The target is the glycerol-3-phosphate responsive antiterminator.

Target sequence: MGAMTEGPGLPRVLYSVRDRLPPTGDGEGLLFHDLSLTDLIRLSSAAARPAVVDLDSVEGLFPDAAALTFVADRLGIRMVITRRPALALRAAGQGFLALLNVHCLDSTGFERALEGHPGEPVGTAVSPGVVLEHLAPTQRRSLPLPVVAYGLVRRREDVESALAAGAAAVMTTAASGQQPPADPRRRGARHS

Starting minibinder sequence: MMTKKEKKKRKKYLKKREKKLKKIIEKNLPNYKEYSDPDDVPDEMLEILKAYFKTIFELRRLL

Structure prediction before any mutation:
């Protein structure tokens, strides 16, 4: 029995990028999230590939068709995550690897988010990623592929657990070398 | 292979645990539903969130 999928072009580990580029090895990639557009431009210009952008969490970039054009043409990035089903479908139609971000903050929210999923060729980012191993087998099998574990994966044991649960890739802060200070920042609060 | 009795006892435990964990989360991280990044979450609250998610999905499997 295979994993929940082999994501074409997806490495099995995606390191979090917000304010600095972590070192990466063979079979590893980067996921840009929760950063300003200025930082996205600066960091992605120096970054190795493969790279993924969470379009919903780039301060100064509205997640729409123009954002897709921008990240593809200016940044050379064709792998994206978004909570917006229509945008994810559009991205897939334009040749992106597109993942719908399914927020699993409670079991009801998971079911609603999955009901709105456009299906293949759009894959799934499960947020928080640590939830993937706790989904019922039928729920895990229903996730359109590829499946990425995205969120709250800070420790290597959590990376291993998500991979064992069938994730094609796991986003993690485990190899960033440093945890940010425990002073929370508001997401997207830099604009008013 | 849980019996009906064990399942009922487990559900009752998990419901109590869910309520307790939810209260702690809402007090300390009222905006937790907007987080996608573990680095915005203190280490102690990360473990509480992980326990909470495990609890609610396990409870769902027993219903």
């Amino acid at each position: 029995m295979g994993a929940m999928t082999e994501g074409p072009g997806l490495p099995r580990v995606l390191y979090s990028v917000r304010d600095r580029l972590p070192p990466t090895g063979d079979g590893e990639g980067l996921l840009f999230h929760d950063l300003s557009l200025t930082d996205l431009i600066r960091l992605s210009s120096a970054a190795a590939r493969p790279a993924v952008v969470d379009l919903d969490s780039v301060e100064g970039l509205f997640p729409d068709a123009a954002a897709l054009t921008f990240v593809a043409d200016r940044l050379g990035i064709r792998m994206v995550i978004t909570r917006r089903p229509a945008l994810a479908l559009r991205a897939a139609g334009q040749g992106f690897l597109a993942l719908l971000n399914v927020h699993c903050l409670d079991s009801t929210g998971f079911e609603r988010a999955l009901e709105g999923h456009p299906g293949e060729p759009v894959g799934t980012a499960v947020s928080p990623g640590v939830v993937l191993e706790h989904l019922a087998p039928t729920q895990r099998r229903s996730l359109p592929l590829p499946v990425v574990a995205y969120g709250l994966v800070r420790r290597r044991e959590d990376v291993e657990s998500a991979l064992a649960a069938g994730a094609a890739a796991v986003m993690t802060t485990a190899a960033s070398g440093q945890q940010p200070p425990a002073d929370p920042r508001r997401r997207g609060a830099r604009h008013s | 292979m849980m019996t009906k009795k064990e399942k009922k006892k487990r559900k009752k435990y998990l419901k109590k645990r869910e309520k307790k964990l939810k209260k702690i989360i809402e007090k300390n991280l009222p905006n937790y539903k907007e987080y996608s990044d573990p680095d915005d979450v203190p280490d102690e609250m990360l473990e509480i969130l992980k326990a909470y998610f495990k609890t609610i999905f396990e409870l769902r499997r027993l219903l």

All structures and binding outcomes described here are predicted by computation, and none is measured.

## Trial 1

The binder changes D to L at position 37 and R to S at position 60. D37 pairs with target R18 and touches H33, but lies near the like-charged D34; binder R60 bonds to target S107 and E111. Predicted binding rises, and this variant becomes the running best. L37 rests on target L152, while S60 only grazes target S107. Exchanging charge repulsion for hydrophobic contact may help, though neither mutation is tested alone.

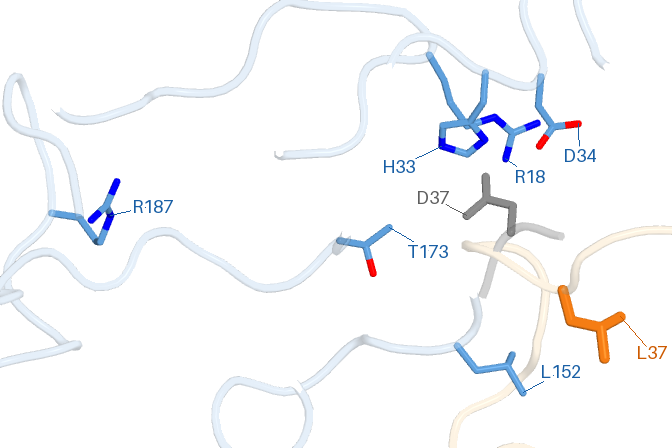
D to L at position 37, with the old side chain gray, the new one orange, and target residues including R18, D34 and L152 blue. Only one of the repeated predictions is pictured each time, with dashes for its possible hydrogen bonds; some don't hold up in repeat predictions, and the text doesn't count them.

## Trial 2

The mutations are P to A at position 42, a loop residue grazing target R154, and L to M at position 46, which contacts target L152 and R154. The variant is predicted to fall far short of the running best. No reliable bound arrangement emerges, perhaps because the loop loosens or the adjacent packing changes.

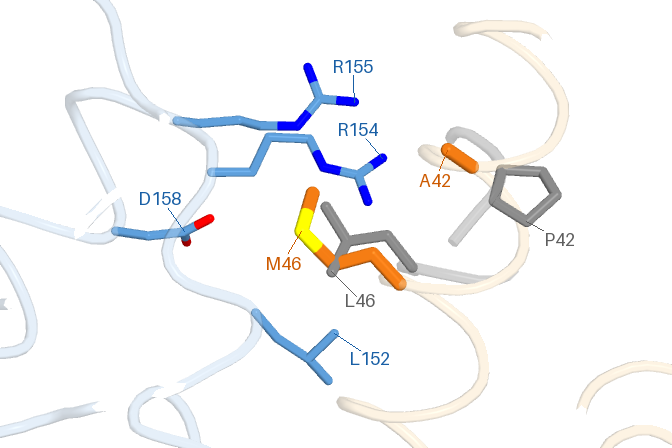
P to A at position 42 and L to M at position 46, overlaid on the earlier pose near target L152 and R154.

## Trial 3

Helix 3 takes D to L at position 43, K to R at position 50 and R to S at position 61. The old residues engage target R154, V130 with D158, and H134 with A136, respectively. The modelled interface weakens. R50 still pairs with target D158, but the other contacts listed disappear, which plausibly explains the decline.

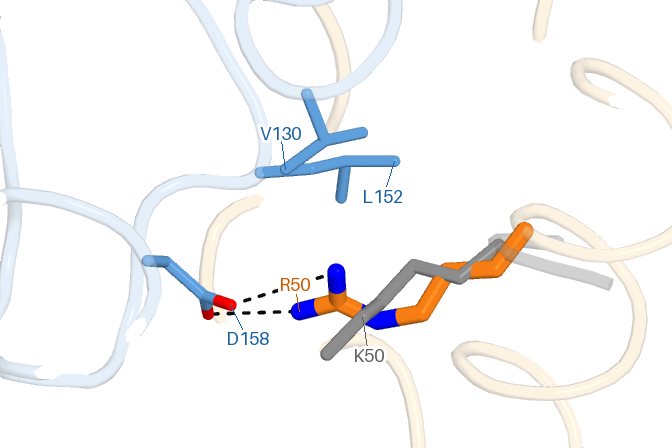
K to R at position 50, with target V130, L152 and D158.

## Trial 4

This trial combines S to F at position 36 and D to P at position 39. S36 grazes target D34, and D39 skims target R18, R154 and T173. Predicted binding stays level, so neither is kept. F36 contacts target H103, L105, S127 and P128, and P39 meets target R18. The added contacts bring no evident net benefit.

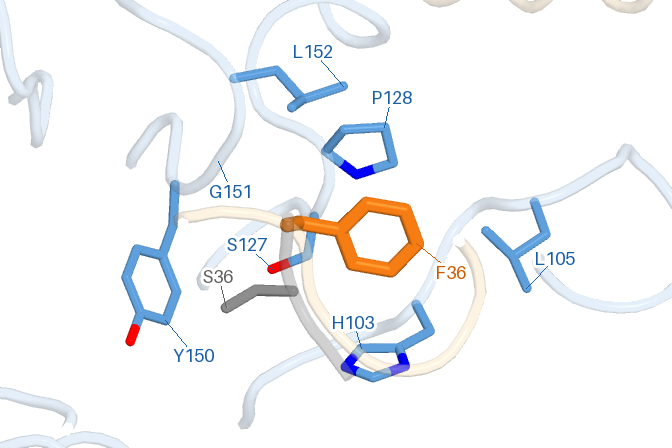
S to F at position 36, with target H103, L105, S127 and P128.

## Trial 5

The mutations are F to S at position 53 and R to K at position 61. F53 covers target L105, P128 and V131; R61 hydrogen-bonds to the backbone of target H134. In the prediction, the variant greatly underperforms the running best. It has no dependable placement, possibly because a small, polar serine cannot cover that hydrophobic patch, although the lysine may contribute.

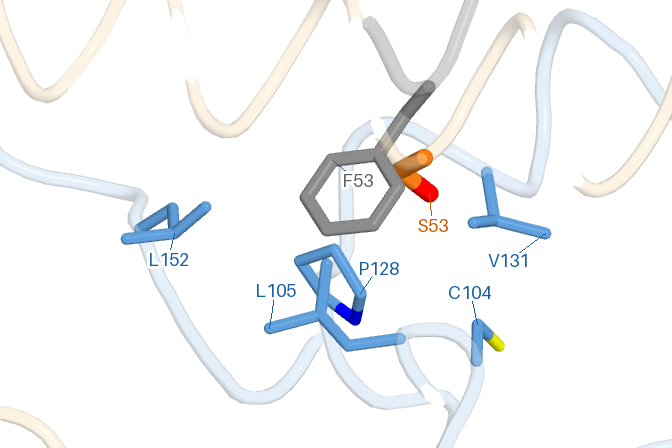
F to S at position 53, with target L105, P128 and V131.

## Trial 6

Y to L at position 32, which brushes target L105, accompanies F to I at position 53, which covers target L105, P128 and V131. The modelled interface is about as strong, and the running best stands. I53 retains target P128 and V131 while L32 takes up L105, suggesting that two aliphatic residues can share the patch.

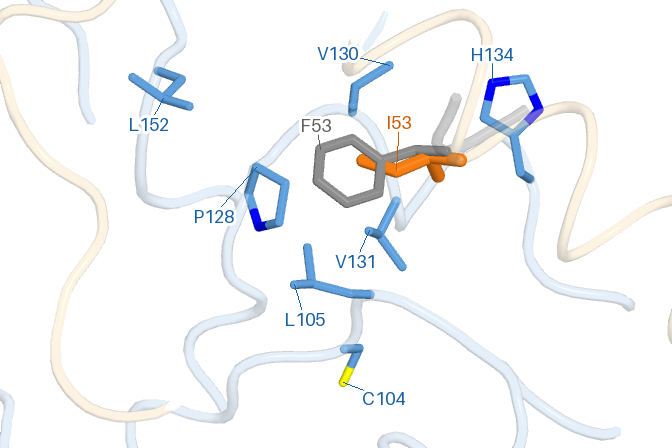
F to I at position 53, with target L105, P128 and V131.

## Trial 7

The binder takes S to Q at position 36, L to M at position 46 and Y to V at position 52. S36 grazes target D34, L46 contacts target L152 and R154, and Y52 has no lasting partner. Predicted binding drops. Q36 hydrogen-bonds to target D34, M46 keeps leucine's partners, and V52 stays off the interface, so these contacts do not explain the loss.

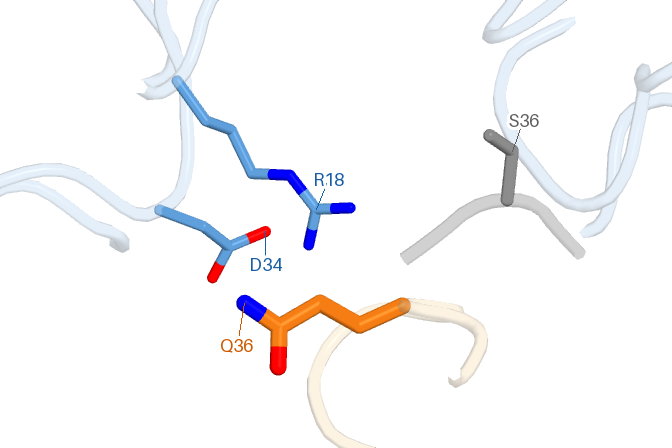
S to Q at position 36 near target R18 and D34, with the old binder overlaid on the new pose.

## Trial 8

The mutations are E to W at position 34, D to E at position 43 and L to R at position 49. Binder E34 and L49 lightly touch target H103 and L152, respectively, and D43 pairs with target R154. Computed performance falls far below the running best. No credible complex forms; a charge beside hydrophobic L152, or tryptophan's bulk, may be responsible.

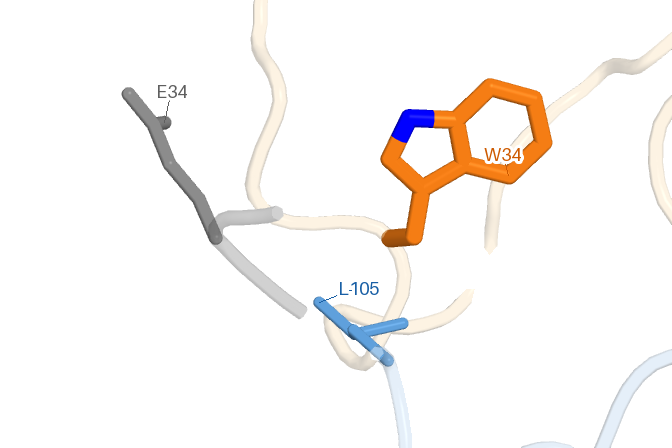
E to W at position 34, overlaid on the earlier pose near target L105.

## Trial 9

Y to A at position 35 trims a helix 2 residue that only brushes target H103. The model leaves interface strength about unchanged, and the mutation is not adopted. Alanine makes the same marginal contact, so the ring appears dispensable in this pose.

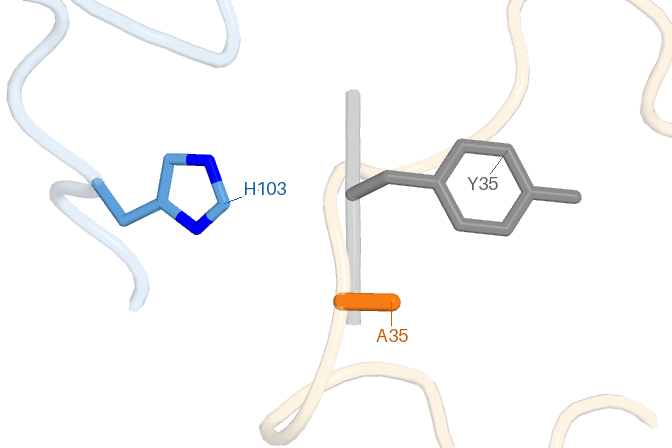
Y to A at position 35, with target H103.

## Trial 10

K to T at position 33 and K to L at position 54 replace lysines lying against target L105 and H134, respectively. Predicted binding drops. L54 adds target V131, but T33 disengages, F53 loses target V131, and F57 loses target D106 and S107. The rearranged packing may cost more than it gains.

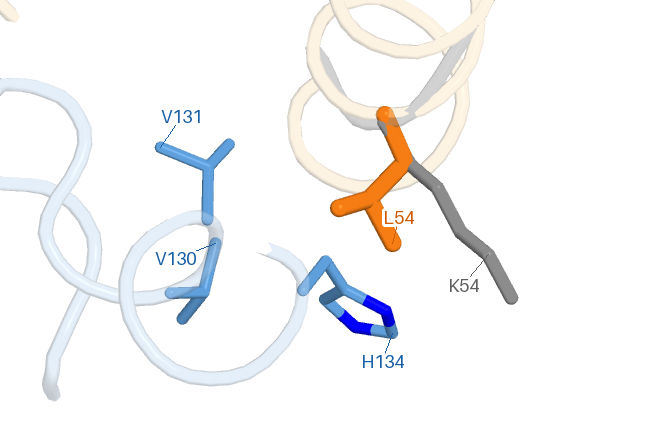
K to L at position 54 near target V130, V131 and H134, with the old binder overlaid on the new pose.

## Trial 11

F to W at position 57 alters a helix 3 residue surrounded by target C104, D106, S107, V131, H134 and L135. The variant is predicted to outperform the running best and replaces it. W57 keeps those partners, reaches target F110 and Q139, and hydrogen-bonds to the C104 backbone. The larger indole probably fills the site better while supplying a donor that phenylalanine lacks.

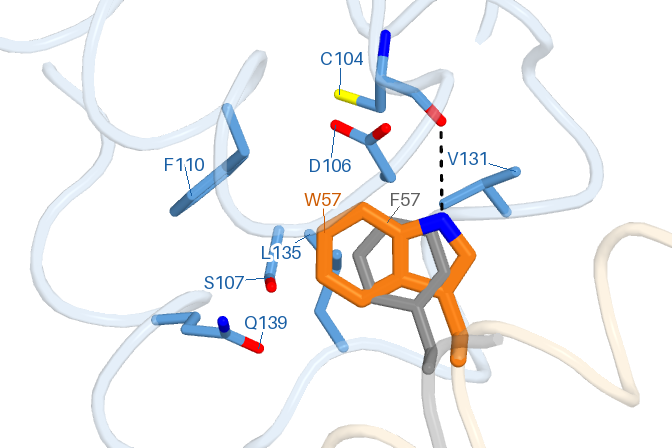
F to W at position 57, with target C104, F110, V131, L135 and Q139.

## Trial 12

The mutations are K to V at position 33 and F to L at position 53. Both old residues contact target L105, and F53 also covers target P128 and V131. The modelled interface weakens. L53 keeps the same partners, while V33 scarcely reaches L105. The smaller side chains may cover this patch less fully.

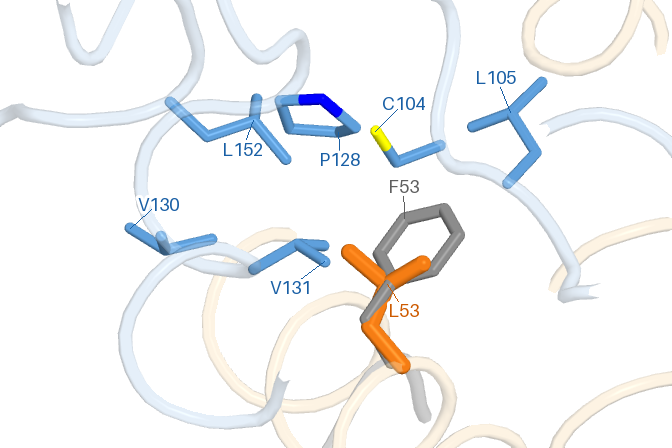
F to L at position 53, with target L105, P128 and V131.

## Trial 13

The binder changes K to Q at positions 50 and 54. K50 lies on target V130 and pairs with D158, near the like-charged R155; binder K54 rests on target H134. Predicted binding drops sharply. No trustworthy pose results. Neutral glutamine cannot form the salt bridge, a plausible cause, although the two mutations are not separated.

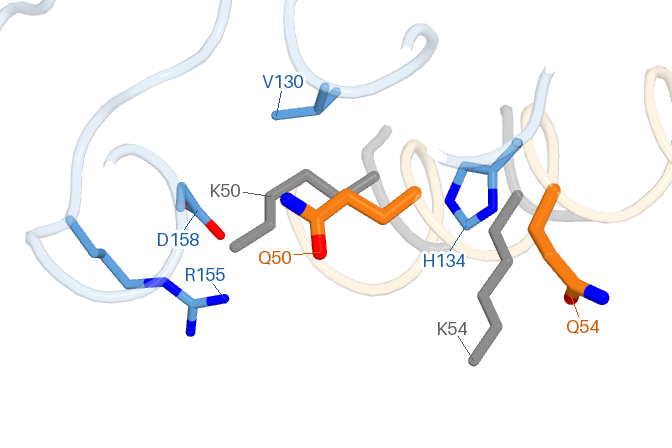
K to Q at positions 50 and 54, with target V130, H134, R155 and D158.

## Trial 14

Helix 3 takes L to V at position 49, K to G at position 50 and F to Y at position 53. The old residues contact target L152, V130 with D158, and the P128 patch, respectively. The variant is predicted to trail the running best by a wide margin. Its placement is unresolved. Glycine removes a charge and may destabilize the helix, and tyrosine's hydroxyl may suit the patch poorly.

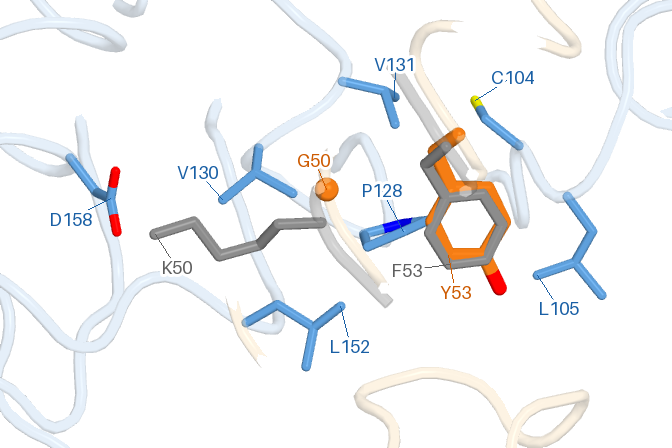
F to Y at position 53 and K to G at position 50, with target L105, P128, V130 and D158.

## Trial 15

Helix 2 takes K to E at position 33, which lies against target L105, and S to V at position 36, which grazes target D34. The modelled interface strengthens, and both mutations carry forward. The pose shifts: E33 retains L105, V36 meets target L152, and binder E34, Y35 and L37 gain target R187, P184 and H103, respectively. The benefit may come from this broader reseating.

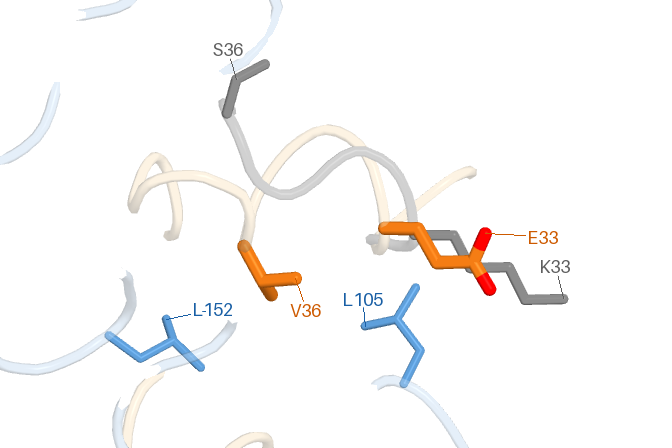
S to V at position 36 and K to E at position 33 near target L105 and L152, with the old binder overlaid on the new pose.

## Trial 16

I to V at position 56 shortens a residue skimming target L105 and D106. Predicted binding stays level, and isoleucine is retained. V56 settles against D106, while binder E34 loses its backbone hydrogen bond to target R187. The missing methyl group seems to matter little.

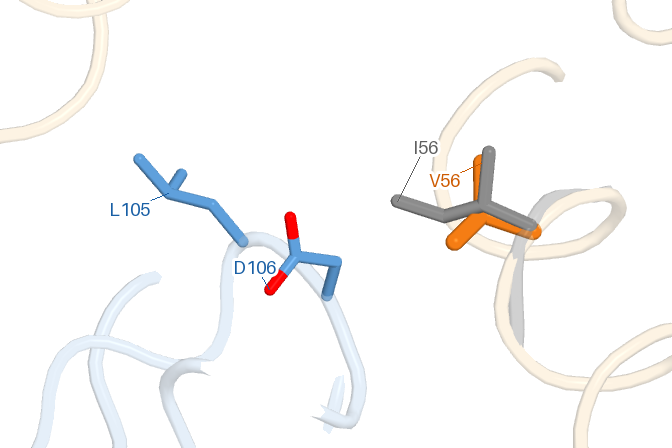
I to V at position 56, with target L105 and D106.

## Trial 17

F to L at position 53 now comes alone, replacing a ring that contacts target L105, P128, V131 and L152. The prediction places it far below the running best. L53 keeps all but L152, and binder residues 34 to 36 lose contacts. Leucine's shape may support this pose poorly, although the contacts alone hardly explain so large a loss.

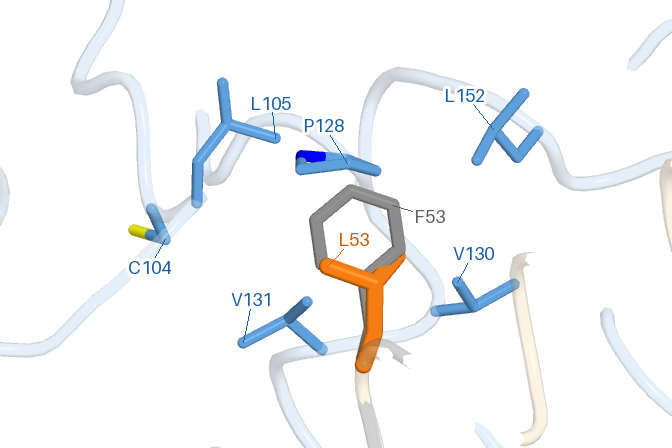
F to L at position 53, with target L105, P128, V131 and L152.

## Trial 18

The mutations are D to E at position 43, E to P at position 47 and L to V at position 49. Binder D43 and E47 pair with target R154 and R155, respectively, while L49 has no lasting partner. Predicted binding rises, and all three are kept. E43 preserves its salt bridge, P47 loses its own, and V49 brushes target L152. The contacts do not account for the gain.

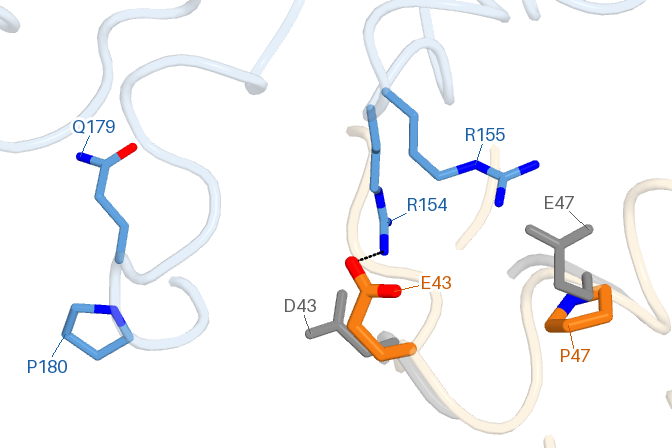
D to E at position 43 and E to P at position 47, with target R154, R155, Q179 and P180.

## Final design

The overall best combines the mutations of trials 1, 11, 15 and 18. It is predicted to bind far better than the starting design, with a confidently modelled interface.

Final sequence: MMTKKEKKKRKKYLKKREKKLKKIIEKNLPNYEEYVLPDDVPEEMLPIVKAYFKTIWELSRLL

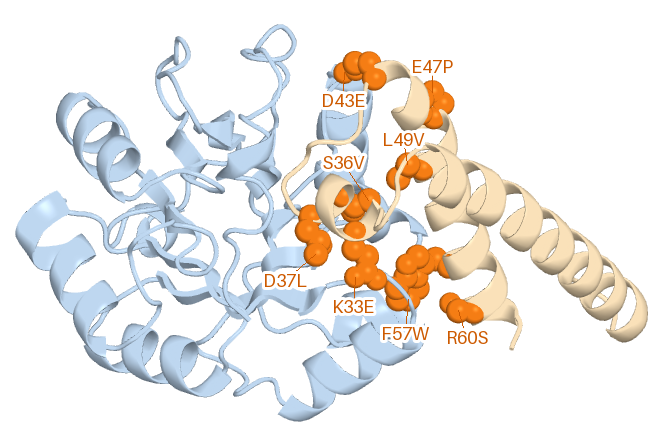
The final complex, with the target pale blue, the binder pale orange, and side chains that differ from the start as orange spheres.

## What the predictions favor

The predictions favor two aromatic anchors on helix 3: tryptophan at position 57, bonded to the target C104 backbone amid F110, V131 and L135, and phenylalanine at position 53, over target L105, P128 and V131. Binder V36, L37 and L46 extend the hydrophobic contact across target P128, L105 and L152.

Around this core, the favored design matches charges. Acidic binder residues 39, 40 and 43 meet target R154, R18 and R187, and K50 pairs with target D158. The long side chains of binder K54 and R61 engage target H134. Support for these positions comes from modelled contacts and combined mutations, so their individual contributions are uncertain.

The clearest change to avoid is leucine at position 53. Serine and tyrosine there appear only in combinations predicted to be much weaker, while isoleucine is tolerated alongside leucine at position 32. Every combination that replaces binder L46, K50, K54 or R61 also lowers predicted binding.